Shaping a minibinder against a DUF4286 family protein

A phenylalanine sits on a beta strand of our target, a DUF4286 family protein from Flavobacteriales, offering an aromatic ring in a site edged with charged residues. Every structure and outcome here is a computer prediction, with no experiment to confirm it.

The target sequence: MFIYNVTINVEDSIHEKWKKWMIEIHIPEVLETGCFLESRFSQVIVKEESGTTYSIQYLYNDKEDFKVYEQLYAEELRNKTEDLFGGKYVAFRTTLDIIDIKNKKSL

The starting 74-residue binder: NKANKNVIIKGIDVNMSEDDLEEVVDFILDKVDDGVSEDDLIKAVKKLAKKKGFSKRQTKLVKLIARYIFRLFN

Predicted complex (target, then binder):
Amino acid sequence: MFIYNVTINVEDSIHEKWKKWMIEIHIPEVLETGCFLESRFSQVIVKEESGTTYSIQYLYNDKEDFKVYEQLYAEELRNKTEDLFGGKYVAFRTTLDIIDIKNKKSL
Amino acid sequence: NKANKNVIIKGIDVNMSEDDLEEVVDFILDKVDDGVSEDDLIKAVKKLAKKKGFSKRQTKLVKLIARYIFRLFN
């Protein structure tokens, strides 16, 4: 299983509108593609020079699911973000291969 | 090493030319290997961005990448 991670810094001027749009519209649209199993939307807790940094992680089963996303959906969904918020955020993307998951044993 | 640099560059998807991304990542990795602080890394990256003629948005992006890479190794 794999994670598609988006790291994004948003300017203060768009922060509230962008966060609401992410939760209510964009993340649901990404999940509606059927390419991902779940999402996690987190603020990155770091010293910031400006803006606020977030991580959006999308879990997927195999590389074919991500290939479908990239080929059919990714550009359109990224263009929607740019159309609404262009010039007021910066983002980069990484993919992670989940090597191991450990759980704390129940007491 | 060069193989680790290529994996990092290939693993980052960003709206920037591949040549510019490679130069930025090489610079960041050299500074991390030198053991600079995160604040000194960001200062150095801002100076590189100015030298390269990066836009304000591109400079913010490369600073974001620099913090990410720094934290991977520290």
């Amino acid at each position: 299983m794999f994670i598609y991670n988006v790291t994004i810094n948003v300017e203060d001027s768009i922060h509230e509108k962008w966060k609401k749009w992410m939760i209510e519209i964009h993340i649901p649209e990404v999940l509606e593609t059927g390419c991902f199993l779940e999402s996690r939307f987190s603020q990155v807790i770091v010293k910031e020079e400006s803006g606020t940094t977030y991580s959006i992680q999308y879990l997927y089963n195999d590389k074919e699911d991500f290939k479908v996303y990239e080929q059919l959906y990714a550009e359109e969904l990224r263009n929607k973000t740019e159309d609404l918020f262009g010039g007021k955020y910066v983002a980069f993307r990484t993919t992670l291969d989940i090597i191991d998951i450990k759980n704390k044993k129940s007491l | 090493n060069k193989a680790n640099k290529n994996v990092i560059i290939k693993g980052i998807d960003v709206n920037m030319s591949e040549d510019d991304l490679e130069e930025v990542v090489d610079f960041i990795l050299d500074k991390v290997d030198d053991g600079v602080s995160e604040d000194d890394l960001i200062k150095a990256v801002k100076k590189l961005a100015k030298k390269k003629g990066f836009s304000k948005r591109q400079t913010k992006l490369v600073k974001l990448i620099a913090r990410y890479i720094f934290r991977l190794f520290n």

That phenylalanine is target F92. At the start, the binder meets it with loop residues I12 and V14 and with L64, I65 and Y68 of helix 3. Each step makes substitutions in the binder and is compared with the current lead, initially this starting design.

1. What does R57G do in helix 3? It is computed to be unfavorable. The arginine forms a salt bridge with target E82, packs against G87 and hydrogen-bonds to the backbone of Y89. With glycine, no reliable pose emerges, perhaps because it removes the side chain and also loosens the helix.

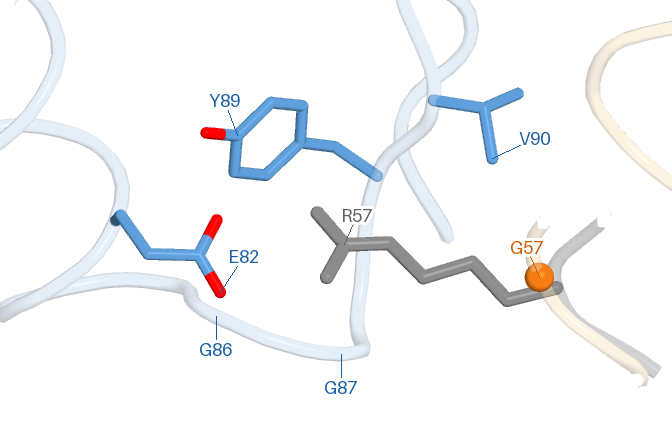
R57G near target E82, G87 and Y89, with the old side chain gray, the new one orange and target residues blue. These views use one predicted model apiece and draw its polar contacts as dashes; a bond that most other predictions lack is treated as absent in the text.

2. How does K10L+K51S fare? The pair is computed to be favorable and becomes the current lead. Neither lysine has a steady target contact, nor does the new S51 in helix 2. In the loop, L10 packs against target F66, R93, T94 and T95, while the backbones of binder residues 10, 11 and 13 hydrogen-bond to those of target R93 and A91. This strand-like pairing may explain the gain, though neither substitution is tested alone.

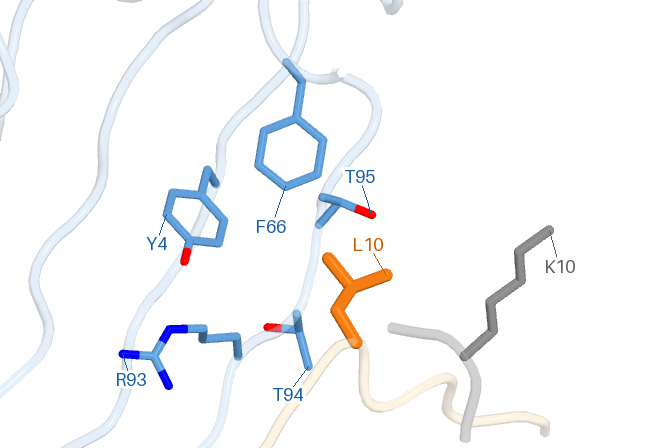
K10L near target F66, R93, T94 and T95, with the old binder laid onto the new pose.

3. What about I9L+L10G+R57K? The computed effect is strongly unfavorable. Binder position 9 leaves target F92, glycine 10 only grazes R93, and lysine 57 keeps contact with V90 but loses E82, G87 and Y89. Loop and helix both give up contacts, so the blame cannot be assigned.

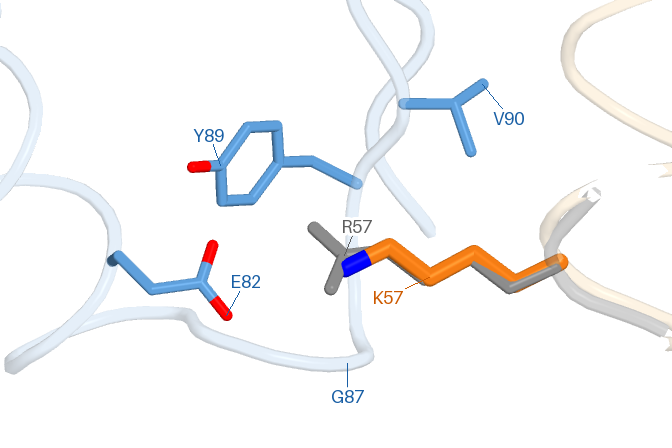
R57K beside target E82, G87, Y89 and V90.

4. Can the loop take I9E? This is computed to be unfavorable. Isoleucine packs against target F92, whereas glutamate finds no steady partner, and neighboring L10 loses its hold on target F66 and R93. A charge probably suits the aromatic ring poorly.

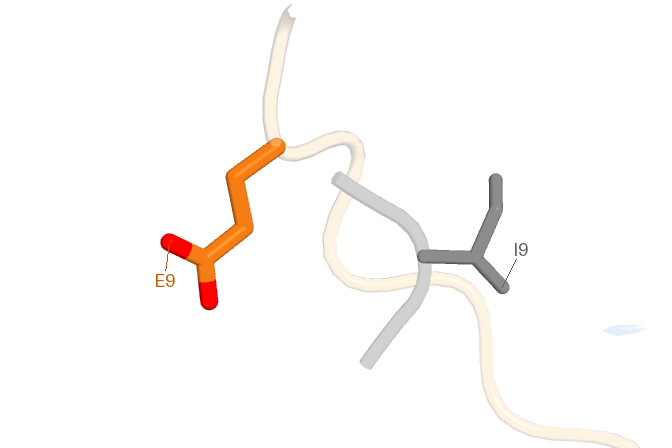
I9E, with the old binder laid onto the new pose and no target residue close enough to draw.

5. What happens with R57Y+Y68F? Together they are computed to be highly unfavorable. In the current lead, R57 bridges to target E82 and Y68 rests on target F92 and T94. The variant drops the former's charge and the latter's hydroxyl, and its placement is too uncertain to show which matters.

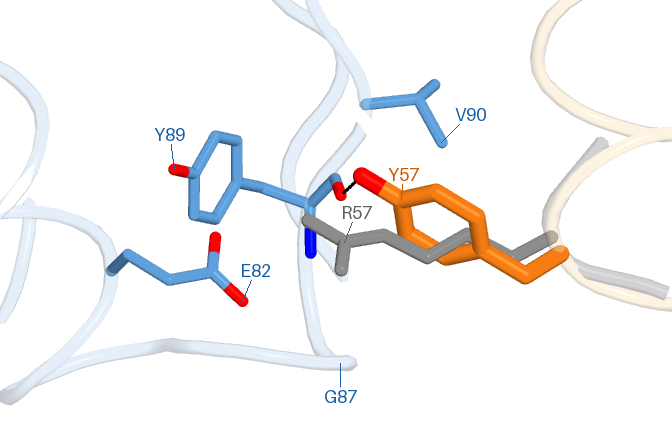
R57Y beside target E82, G87, Y89 and V90.

6. Where does G11L+L61V take the design? It is computed to be unfavorable by a wide margin. Loop residue L11 keeps glycine's backbone bond and adds packing on target R78 and R93, but the shorter V61 in helix 3 touches V90 without reaching F92. Salt bridges to target E82 and E11 also disappear. These losses may outweigh the additions, which include a hydrogen bond from binder Y68 to target T94.

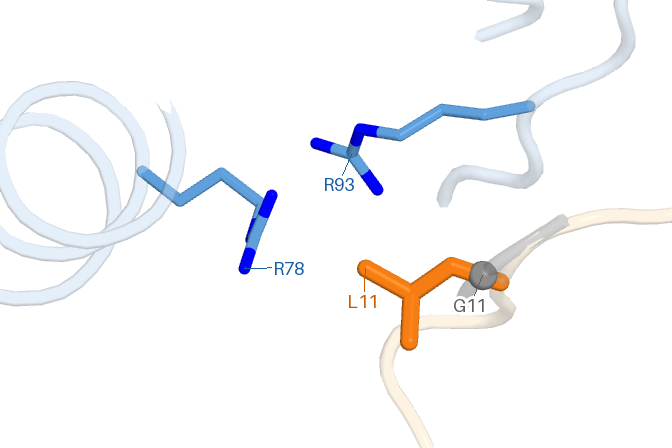
G11L beside target R78 and R93.

7. Does I8L matter? It is computed to be neutral, and the current lead stays. Either loop side chain merely brushes target R93 and T94, leaving little for the swap to change.

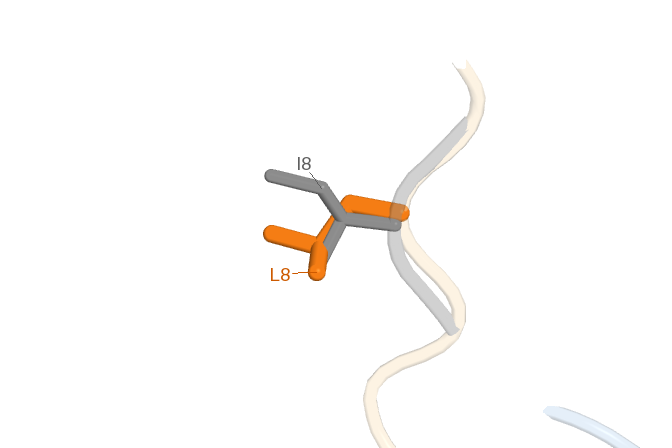
I8L, with no target residue close enough to draw.

8. How does helix 3 respond to L64D+Y68W? The computed outcome is very unfavorable, with no dependable pose. L64 normally lies across target T7, I8, N9, V90 and F92, and Y68 covers F92 and T94. Burying an aspartate there is probably costly, though the bulkier tryptophan could also contribute.

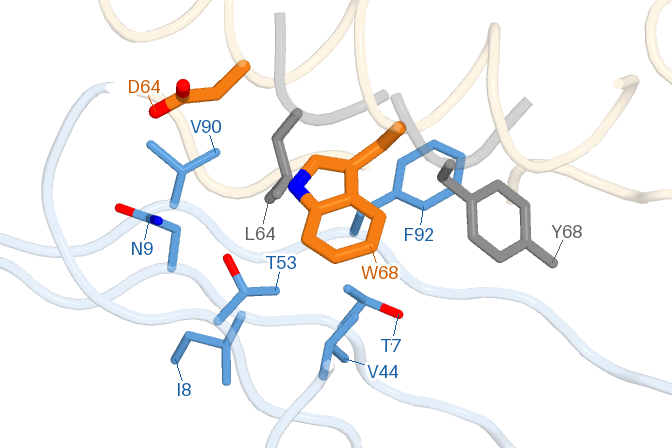
L64D+Y68W near target T7, I8, N9, V90 and F92.

9. What comes of D13S in the loop? It is computed to be favorable and is carried forward. Serine gives up aspartate's salt bridge with target R93 but keeps the packing on Y89 and A91 and the backbone pairing with A91. It adds contact with V90 and a side-chain hydrogen bond to the A91 backbone, so a small hydroxyl seems to fit the strand well. Elsewhere, binder Y68 gains a hydrogen bond to target T94, while binder I12 slips off F92.

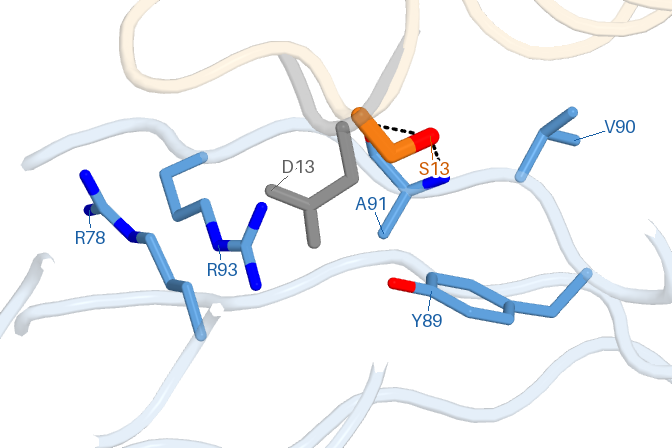
D13S beside target Y89, V90, A91 and R93.

10. What is the effect of R57H+Y68T+R71I, all in helix 3? The trio is computed to be strongly unfavorable. Histidine packs on target G87 and V90 without arginine's bonds to E82 and Y89. Threonine still touches target F92 but misses T94, and isoleucine preserves the contact with V46. Shortening residue 68 is one plausible cause among several.

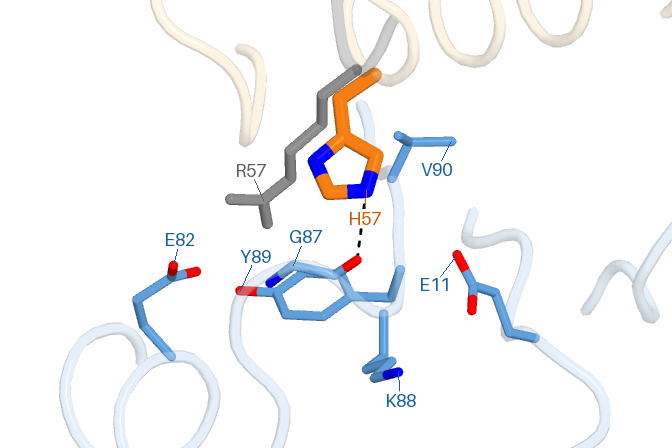
R57H near target E82, G87, Y89 and V90.

11. And G11Y+R57L? This pair is computed to be deeply unfavorable. Y11 packs on target R93 and pairs with its backbone, but binder L10 loses those same contacts and I9 leaves target F92. L57 rests on target G87 and V90, losing E82 and Y89. The loop appears displaced, and either substitution could be responsible.

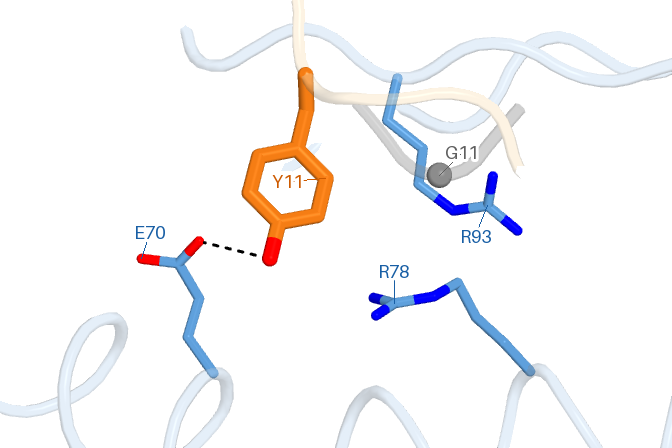
G11Y near target E70, R78 and R93, with the old binder laid onto the new pose.

12. How does R57M compare? Methionine is computed to be favorable, giving a new current lead. It keeps only the packing on target G87, dropping the bonds to E82 and Y89, and binder L10 and K60 lose contacts too. The contacts do not explain the gain, but the E82 salt bridge is evidently dispensable in this model.

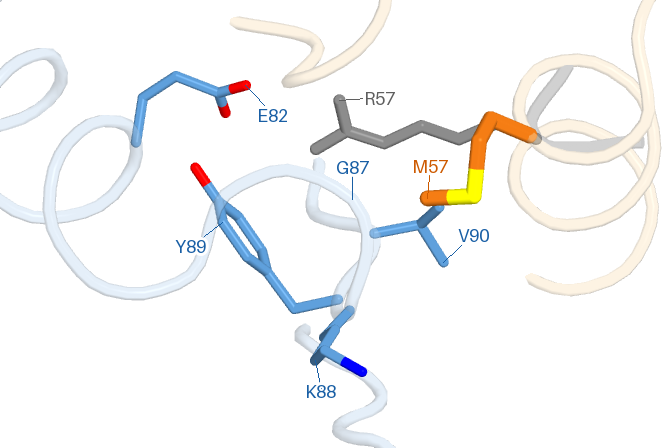
R57M near target E82, G87 and Y89.

13. What follows from I12M+Y68M? The combination is computed to be highly unfavorable and yields no trustworthy pose. I12 only skims target A91, F92 and R93, while Y68 packs on F92 and hydrogen-bonds to T94. Losing that ring and hydroxyl is the likelier cause, though it is not isolated.

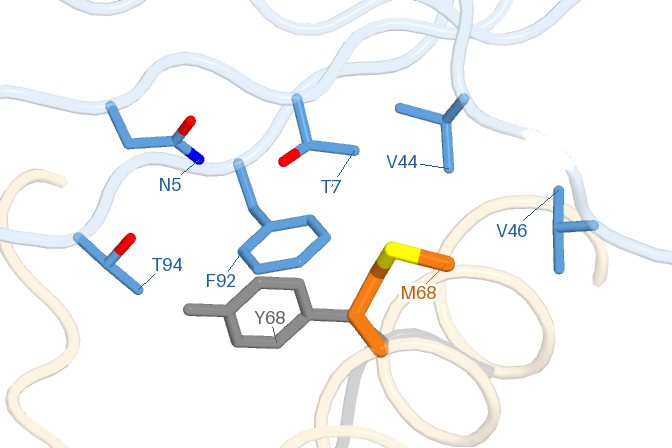
Y68M near target F92 and T94.

14. What does I12P do alone? It is computed to be strongly unfavorable. In place of isoleucine's glancing contacts, proline packs on target R78 and hydrogen-bonds through its backbone to R93. Binder I9 loses target F92 and L10 trades R93 for F92, suggesting that proline shifts this version of the loop.

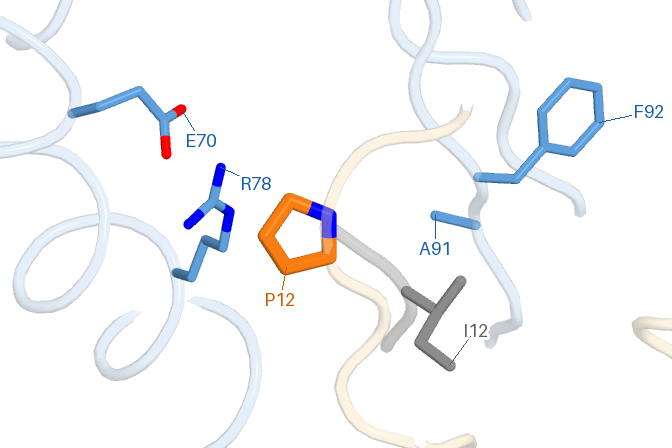
I12P near target E70, R78, A91 and F92.

15. How does the loop handle I8T+G11Y+I12P? The set is computed to be favorable and takes over as the current lead. Y11 retains glycine's backbone bond to target R93, packs against E70 and R78, and hydrogen-bonds to E70. T8 and P12, like the isoleucines they replace, make only faint contact. Since G11Y and I12P each appeared in an unfavorable step, context seems to matter: proline may help position the tyrosine, but no single substitution can take the credit.

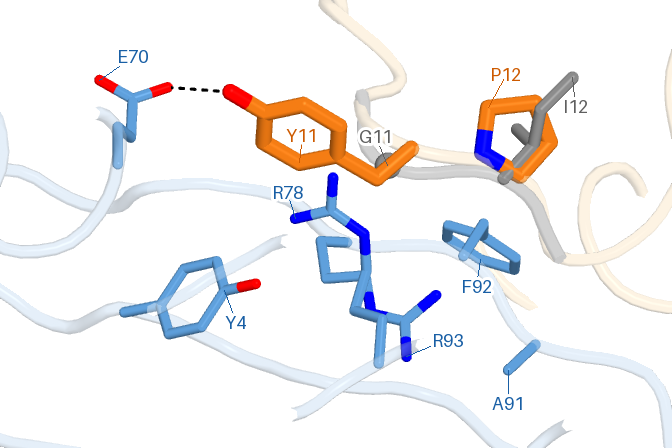
G11Y+I12P near target E70, R78, A91, F92 and R93.

16. Does V24A in helix 1 change anything? Its computed effect is negligible, so it is not kept. Neither valine nor alanine makes steady contact with the target.

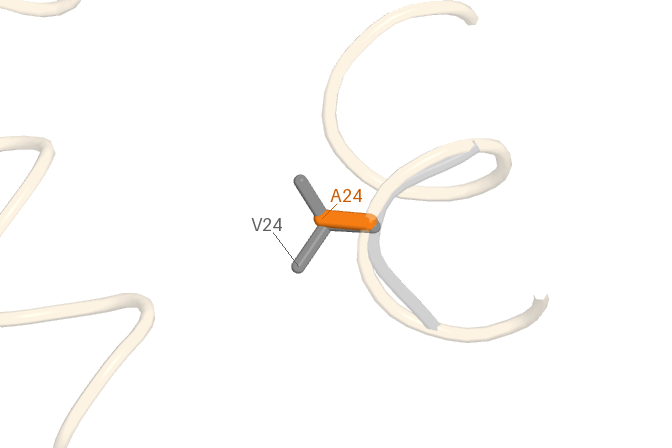
V24A, with no target residue close enough to draw.

The best design overall comes from step 15 and carries I8T+K10L+G11Y+I12P+D13S+K51S+R57M. It is computed to be far more favorable than the start, with a confidently predicted interface.

Its sequence: NKANKNVTILYPSVNMSEDDLEEVVDFILDKVDDGVSEDDLIKAVKKLAKSKGFSKMQTKLVKLIARYIFRLFN

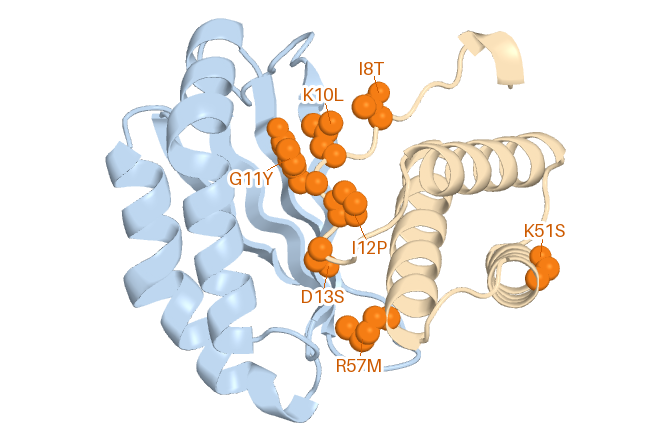
The final complex, with the target pale blue, the binder pale orange and side chains that differ from the start as orange spheres.

So what does this target want? The predictions favor hydrophobic cover over target V90 and F92, supplied by binder I9, L61, L64 and I65, with Y68 adding a ring and a hydrogen bond to target T94. They also favor a loop that follows the target strand: leucine at 10 pairing with R93, a small serine at 13 bonding to A91, and tyrosine at 11, accompanied by T8 and P12, reaching E70 and R78.

At the rim, binder K60 pairs with target E11, K46 and K63 pair with target E49, and R71 rests on target V46, though none is tested alone. Position 57 does better with methionine than arginine, and worse with glycine.

The predictions argue against a negative charge at binder position 9 and against proline at 12 on its own. They also suggest leaving L10, L61, L64 and Y68 in place, although each was replaced only alongside other substitutions.